Student: How can a small helical protein grip a surface that mixes hydrophobic side chains with charges of both signs? The target is the bacterial ferric uptake regulation protein: MTQTDLLDRATRHLVARNIRLTKARRLVLEALTHTPGPRSVAELDAVMGRKVPVSSLYRTLLSLETAELVAKYRDTEGIARYELAESVTGEHHHHFICTECGLTDDVAIPSELESAISRLIDSLADTGSYNITGHRLELEGICAACQAKH

The starting minibinder has 82 residues: MSEAERIVERIVERLLEILEKTPSVKEKIGLVSDTRDFIYRLAAKMPPETKAKLYRYVSFLSAILYRLELEAMEQRRRRERQ

Predicted starting complex, target first:
Amino acid sequence: MTQTDLLDRATRHLVARNIRLTKARRLVLEALTHTPGPRSVAELDAVMGRKVPVSSLYRTLLSLETAELVAKYRDTEGIARYELAESVTGEHHHHFICTECGLTDDVAIPSELESAISRLIDSLADTGSYNITGHRLELEGICAACQAKH
Amino acid sequence: MSEAERIVERIVERLLEILEKTPSVKEKIGLVSDTRDFIYRLAAKMPPETKAKLYRYVSFLSAILYRLELEAMEQRRRRERQ
Repeated sequence: MTQTDLLDRATRHLVARNIRLTKARRLVLEALTHTPGPRSVAELDAVMGRKVPVSSLYRTLLSLETAELVAKYRDTEGIARYELAESVTGEHHHHFICTECGLTDDVAIPSELESAISRLIDSLADTGSYNITGHRLELEGICAACQAKH
Repeated sequence: MSEAERIVERIVERLLEILEKTPSVKEKIGLVSDTRDFIYRLAAKMPPETKAKLYRYVSFLSAILYRLELEAMEQRRRRERQ
């Protein structure tokens, strides 16, 4: 899927929710399409060349998250990281998080494992105890760069 | 000043007091983030004048959140240098 296609899908999602595509929202969505993997506000601010004031960047990300265009994750230090939501990309992602430097990468999970998780979710839903709307697997450890510094 | 604005002002004042007693930067980030998110959602239900006033608190808390996240990143970097 092209970056232009992702922006078009995100824009249609905003229109469907009657949410205006402000310049700040467009710039943030563009940055997320060009920057793979979850990014902190500090990383986005740097990539965007500081075109959006940081306080506006936080508010914009909150509005995009509320609109379900952006997914938010917290690393082991509690720092929020953002990426385009699955509803926009059509992709379900799992993450590795380096506990030393905060590096966050998408990781591939075998399709058989995803199928097993789906079967567990279906089984729990059949009990009637839960309305399960998603799952997330996060791996924590030390990235190659941090390991090399030892 | 509207009732919502008075309530939010007290919430933010209490939050700031709690932050002074909270040693963990991670816990502070969570508290500020949750409070900001609540105020944002509350503001969405308000008339435009009140909404604009509540967004000032959202912006204020966002600035605090940024400083806390920078502090968390610095603490991580110090551990890397150890």

Tutor: It has to bury nonpolar surface while leaving polar groups with partners or water. Every structure and binding effect here is computed by a predictive model, and none is measured.

Student: What comes of the binder mutations E9K, Y40F, Y66F and E80N?

Tutor: Predicted binding is about unchanged, so the start remains the running best. Position 9, on helix 1, has no lasting target contact. On helix 2, Phe40 keeps target Leu62 and Ser63 but loses Thr66. On helix 3, Phe66 adds target Val41 and Ala42 to Val54 and Tyr58, while Asn80 forfeits a salt bridge to target Lys149. Gains and losses may cancel.

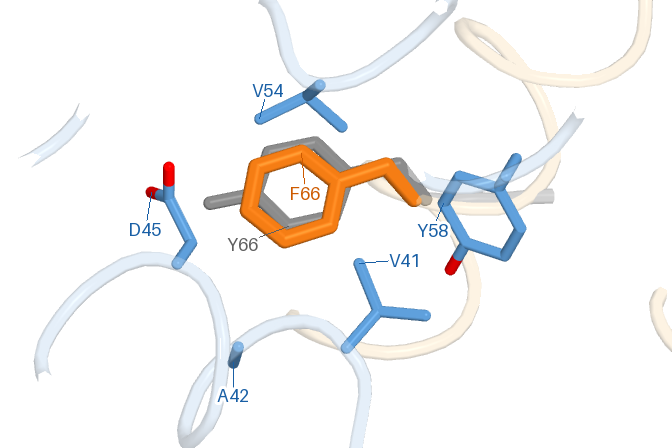
Y66F near target Val41, Ala42, Val54 and Tyr58, with the old side chain gray, the new orange and target residues blue. Here and below, any dashes link polar atoms that lie close in one sampled model; some don't hold up in repeat predictions, and the text doesn't count them.

Student: And V58W with M73N, on helix 3?

Tutor: That design is predicted to bind far worse. Val58 only grazes target Arg59, whereas Trp58 presses against target Tyr58, Arg59 and Leu62. Asn73 largely loses methionine's packing on target Ala42 and Ile79, and binder Glu69 loses its hydrogen bond to the backbone of target Ala80. Either added bulk or lost hydrophobic contact could be responsible.

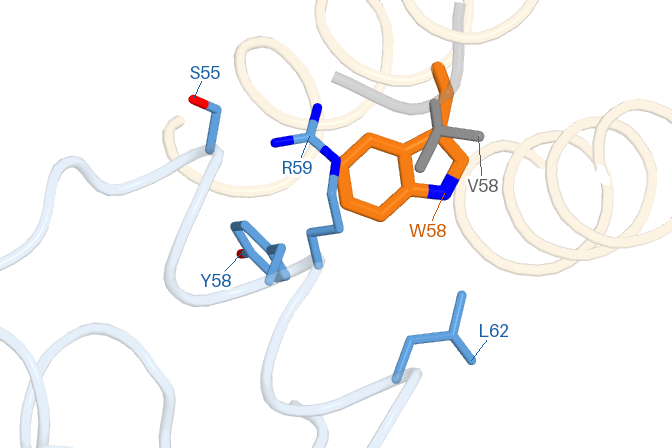
V58W beside target Tyr58, Arg59 and Leu62.

Student: What about I29T, S62N, L65Y and Y66L?

Tutor: Predicted binding is much weaker. Originally Ile29, on helix 2, meets target Gly78, and the other three, on helix 3, surround target Tyr58. The variant cannot be placed reliably, so disrupted packing around that ring is only a guess.

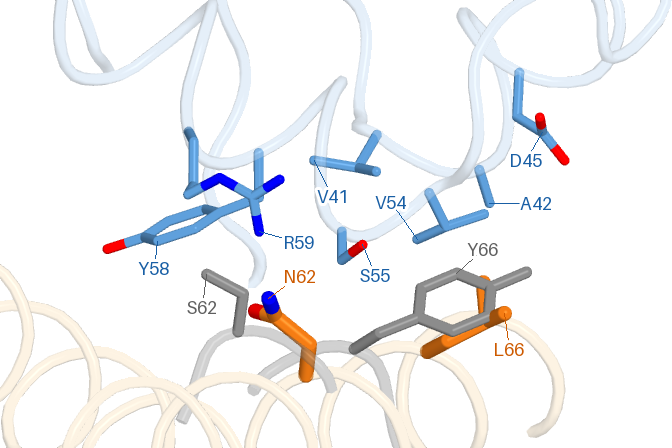
Y66L and S62N near target Val54, Ser55 and Tyr58.

Student: How do R36A, Y40F, Y66F and R79K fare?

Tutor: The combination is computed to be favorable and becomes the running best. On helix 2, Arg36 rests on target Leu62 but lies near the similarly positive target Lys72, and alanine removes that charge. The phenylalanines repeat their earlier contacts, while Lys79, on helix 3, loses a salt bridge to target Glu77. Binder Asp34 now pairs with target Arg74, and binder Tyr55 meets target Arg59. Relieved repulsion is a plausible cause, though no design isolates it.

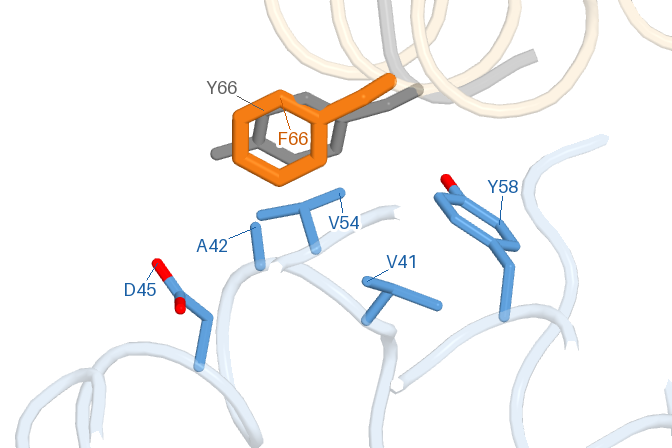
Y66F among target Val41, Ala42, Val54 and Tyr58.

Student: From there, what does R76F do?

Tutor: It makes little difference to predicted binding and is not kept. Arg76, on helix 3, forms a salt bridge with target Asp75 and bonds to the backbone of target Cys101, but sits near target Arg81. Phenylalanine simply lies against target Glu77 and Glu100, perhaps shedding attraction and repulsion in similar measure.

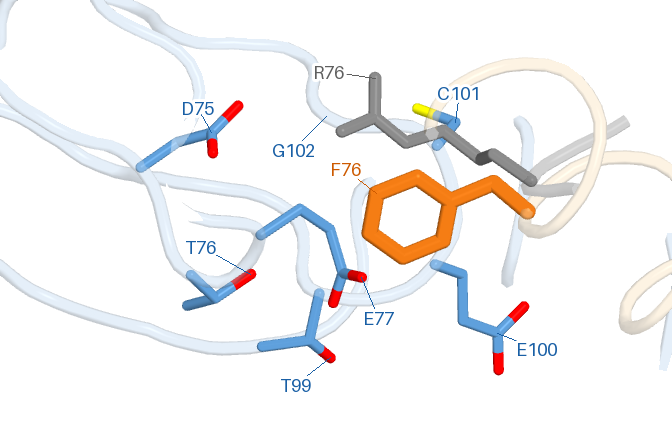
R76F near target Asp75, Glu77, Glu100 and Cys101.

Student: And S33A together with S62A?

Tutor: The design is level by the score, so the running best stands. Ala33, on helix 2, cannot make serine's hydrogen bond to target Arg74. Ala62 keeps target Tyr58 and adds Ser55. Binder Ala36 and Val58 also reach that tyrosine, while binder Glu69 stops bonding to it.

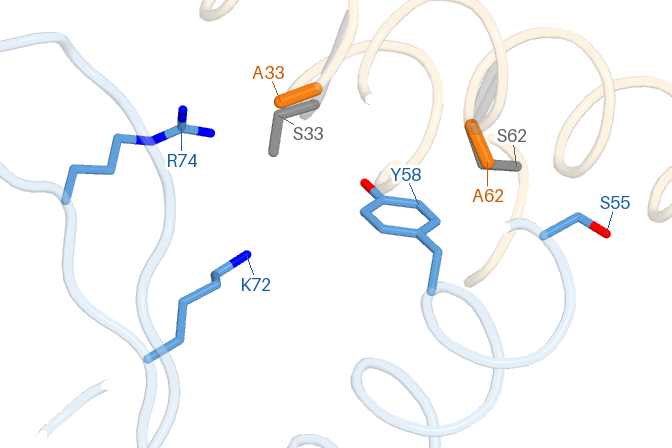
S62A and S33A with target Ser55, Tyr58, Lys72 and Arg74.

Student: What happens with K26S, V58M, E69F and L70W?

Tutor: They are computed to be strongly unfavorable. In the running best, Lys26, on helix 2, bonds to the backbone of target Thr76. On helix 3, Glu69 bonds to target Tyr58, Val58 meets target Arg59, and Leu70 skims target Ala42. Lost hydrogen bonds or crowding might matter, but no trustworthy arrangement emerges to tell them apart.

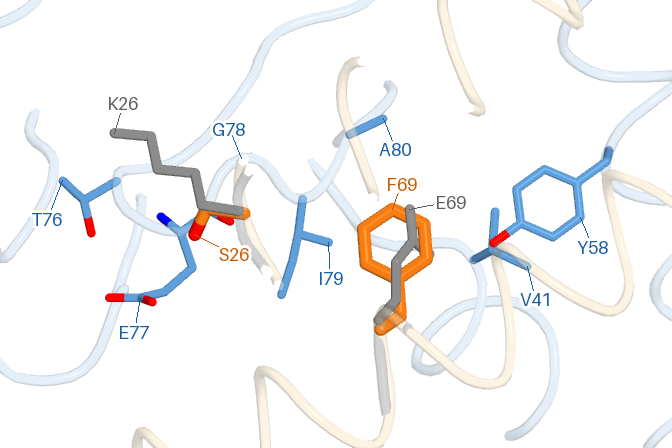
E69F and K26S laid onto the earlier design's pose, near target Tyr58, Thr76, Glu77 and Ile79.

Student: What about K26H and K79H?

Tutor: Predicted binding is weaker. His26 still touches target Glu77, but its backbone bonding shifts from target Thr76 to Glu77 and Gly78. Neither residue at binder position 79 holds a steady contact, and binder Glu69 loses its bond to target Tyr58. Histidine, shorter and mostly neutral, may be a poor substitute for Lys26.

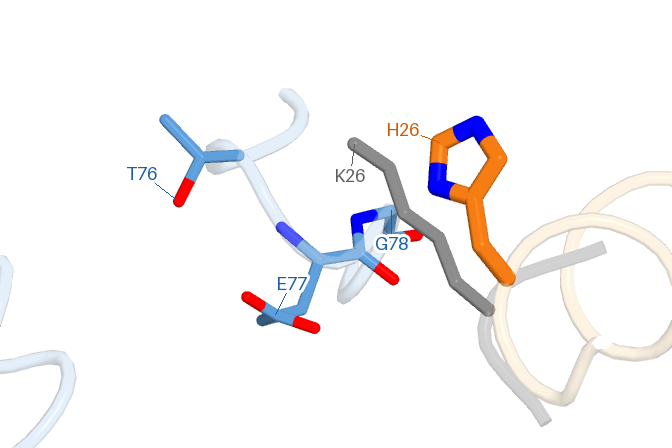
K26H beside target Thr76, Glu77 and Gly78.

Student: And K26L alone?

Tutor: This design is far inferior by the score. Leucine keeps the packing against target Glu77 but cannot donate a hydrogen bond to the Thr76 backbone. Together with the histidine result, this suggests that the acidic target loop suits a long, positively charged donor.

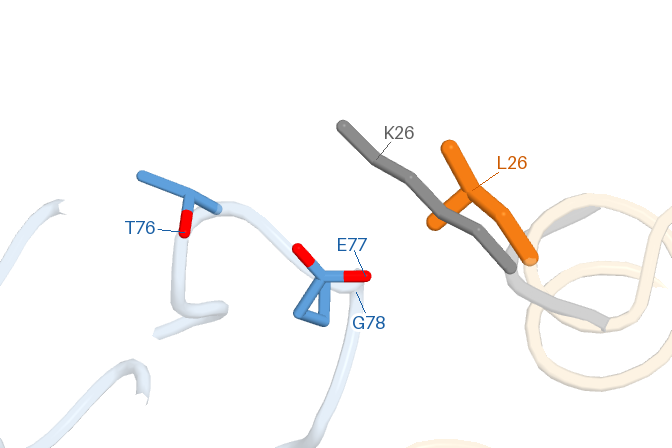
K26L beside target Thr76, Glu77 and Gly78.

Student: What does S33A do by itself?

Tutor: Predicted binding holds about steady, and serine stays. The hydrogen bond to target Arg74 dwindles to a faint touch. That bond seems dispensable here, possibly because binder Asp34 also engages the arginine.

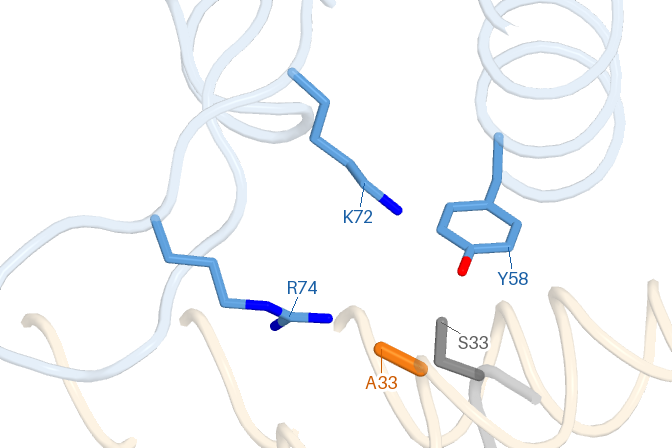
S33A near target Tyr58, Lys72 and Arg74.

Student: How about E69M with R76F?

Tutor: The design is predicted to bind much worse, and its placement is uncertain. Methionine cannot replace Glu69's hydrogen bond to target Tyr58 with a comparable one, and phenylalanine lacks Arg76's polar group. Since R76F alone is neutral on this background, suspicion falls on losing Glu69, or on the two losses together.

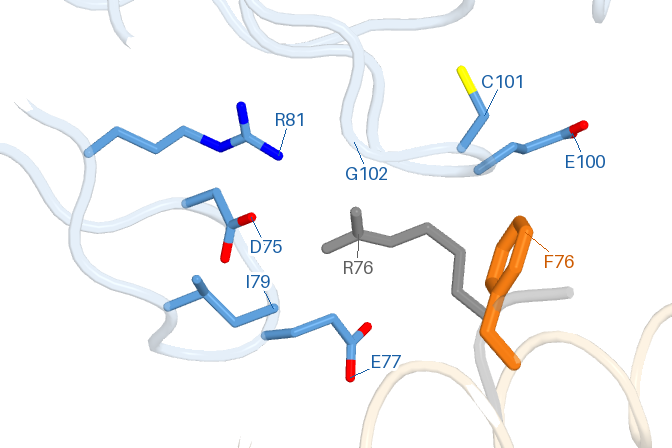
R76F laid onto the earlier design's pose, near target Asp75, Glu77, Arg81 and Cys101.

Student: What follows from F66V?

Tutor: It is computed to be roughly neutral, so Phe66 remains. Valine retains target Val41, Ala42 and Val54 but loses Tyr58, which binder Ala36 and Val58 now touch. Binder Glu69 moves its bond from target Tyr58 to Ser40. An aromatic ring appears optional at binder position 66.

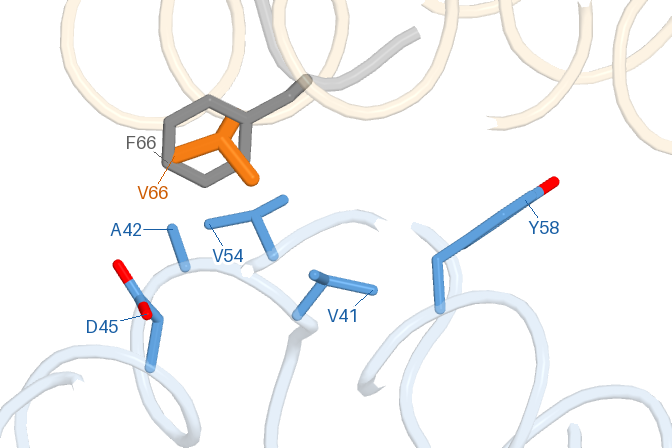
F66V among target Val41, Ala42, Val54 and Tyr58.

Student: And F66K?

Tutor: Predicted binding is far weaker, with no dependable model of the complex. Phe66 covers target Val41, Ala42, Val54 and Tyr58. Because tyrosine, phenylalanine and valine are all tolerated, the likely problem is the cost of burying a charge against that nonpolar patch.

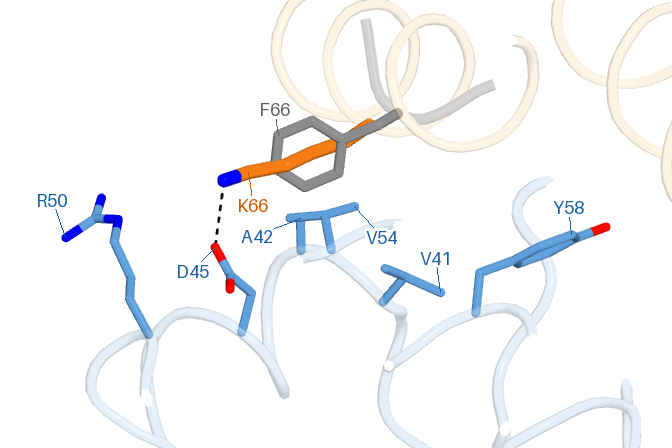
F66K near target Val41, Ala42, Asp45, Val54 and Tyr58.

Student: What about S62A on its own?

Tutor: Predicted binding is stronger, making this the running best. Serine contacts target Tyr58, while alanine contacts both Ser55 and Tyr58. Binder Ala36 and Val58 also close on that ring, although Glu69's bond to it goes, and binder Phe66 trades target Val41 for Asp45. Alanine favors helices and has no hydroxyl to bury, which may allow a snugger fit. The contacts do not clearly explain why the gain is absent alongside S33A.

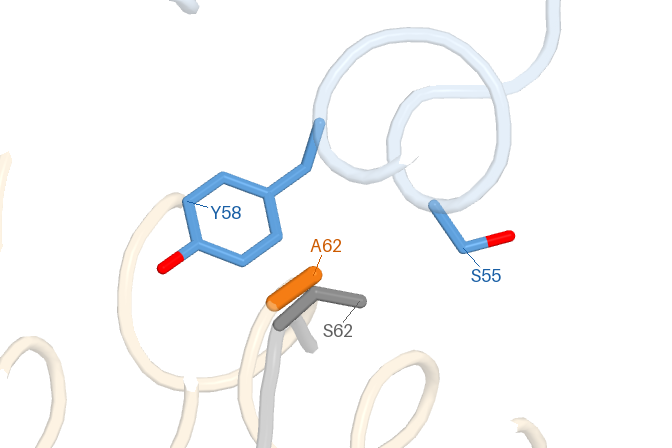
S62A beside target Ser55 and Tyr58.

Student: With Ala62 in place, how do D37T and R76F fare?

Tutor: The pair is inferior by the score. Asp37, on helix 2, bonds to target Tyr58 and forms a salt bridge with Lys72, whereas neutral threonine only brushes target Leu62 and Lys72. Phe76 replaces arginine's polar links to target Glu77, Glu100 and Cys101 with packing. Either loss could contribute.

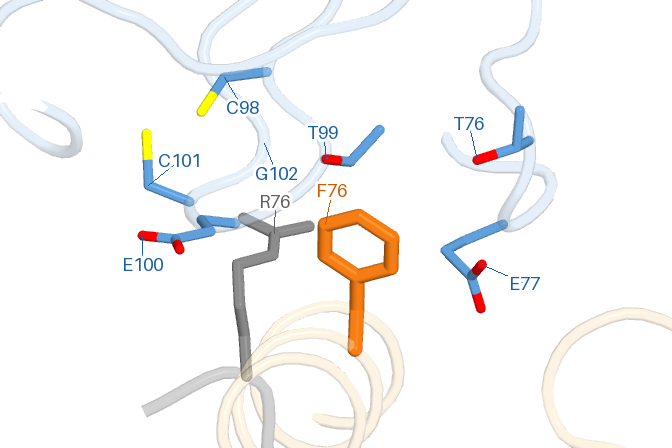
R76F near target Glu77, Thr99, Glu100 and Cys101.

Student: And R76F alone on this background?

Tutor: Here it is computed to be unfavorable. Phenylalanine spreads across target Glu77 and Thr99 through Gly102, but gives up the salt bridge to Glu77 and the backbone bonds to Glu100 and Cys101. Arg76 has different partners in this running best, which may explain why a previously neutral mutation now costs something. It also means that D37T cannot be assigned the preceding loss.

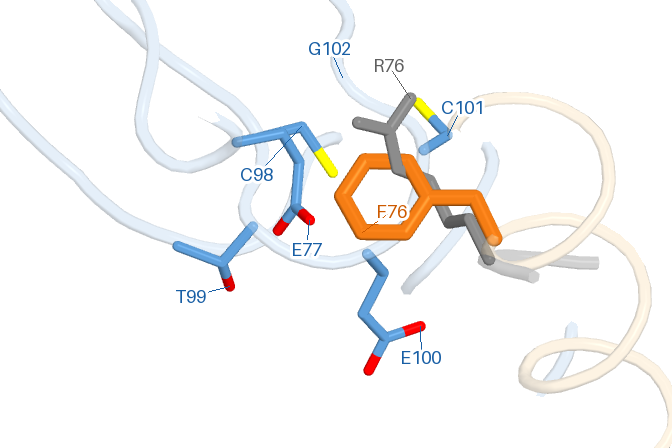
R76F beside target Glu77 and Thr99 through Gly102.

Student: What do A63N and K79R bring?

Tutor: The design is predicted to bind better, and both mutations are kept. On helix 3, Asn63 lightly touches target Val54 and Ser55, where alanine has no lasting contact. Arg79 restores the starting residue and its salt bridge to target Glu77, which lysine does not hold. Arginine's broad, charged tip offers a likely explanation, but neither mutation appears alone.

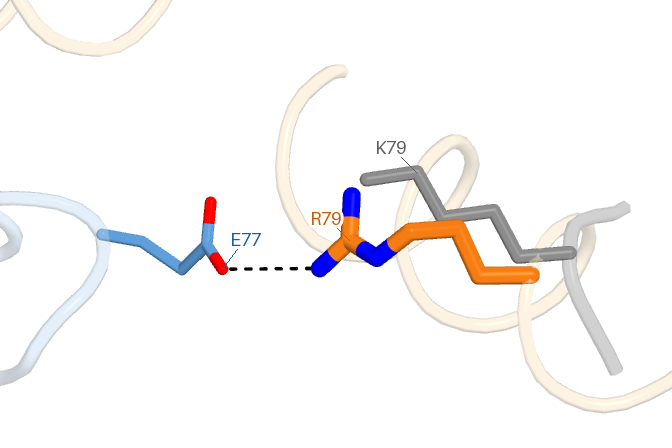
K79R beside target Glu77.

Student: Which design is best overall?

Tutor: That one, which differs from the start by R36A, Y40F, S62A, A63N and Y66F. Its predicted binding is far stronger than the start's, and its interface is modelled with confidence. Its sequence is: MSEAERIVERIVERLLEILEKTPSVKEKIGLVSDTADFIFRLAAKMPPETKAKLYRYVSFLANILFRLELEAMEQRRRRERQ

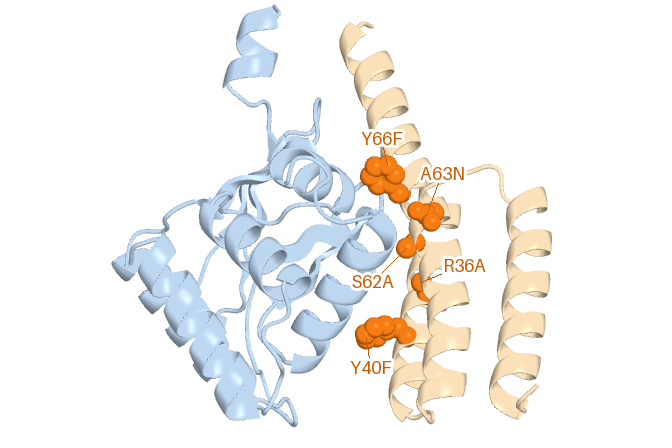
The final complex, with the target pale blue, the binder pale orange and side chains that differ from the start as orange spheres.

Student: So what does this target want from a binder?

Tutor: The predictions favor a compact nonpolar center on helices 2 and 3. Binder Ala36, Val58, Ala62 and Leu65 gather around target Tyr58, with Ala62 supported by a single mutation. Beside them, binder Phe40 covers target Arg59, Leu62 and Ser63, and a hydrophobic residue at binder position 66 covers target Ala42 and Val54.

Around that center they favor complementary polar groups. Binder Asp34 and Asp37 face target Arg74 and Lys72, and binder Glu69 now bonds to the backbone of target Ala42. Binder Lys26, Arg76 and Arg79 engage the target loop carrying Glu77, while binder Glu80 pairs with target Lys149.

In the binder, the predictions argue against lysine at 66, leucine at 26 and, once Ala62 is present, phenylalanine at 76. Less certainly, since those mutations come in groups, they discourage a positive charge at 36, bulk at 58 and a nonpolar replacement for Glu69.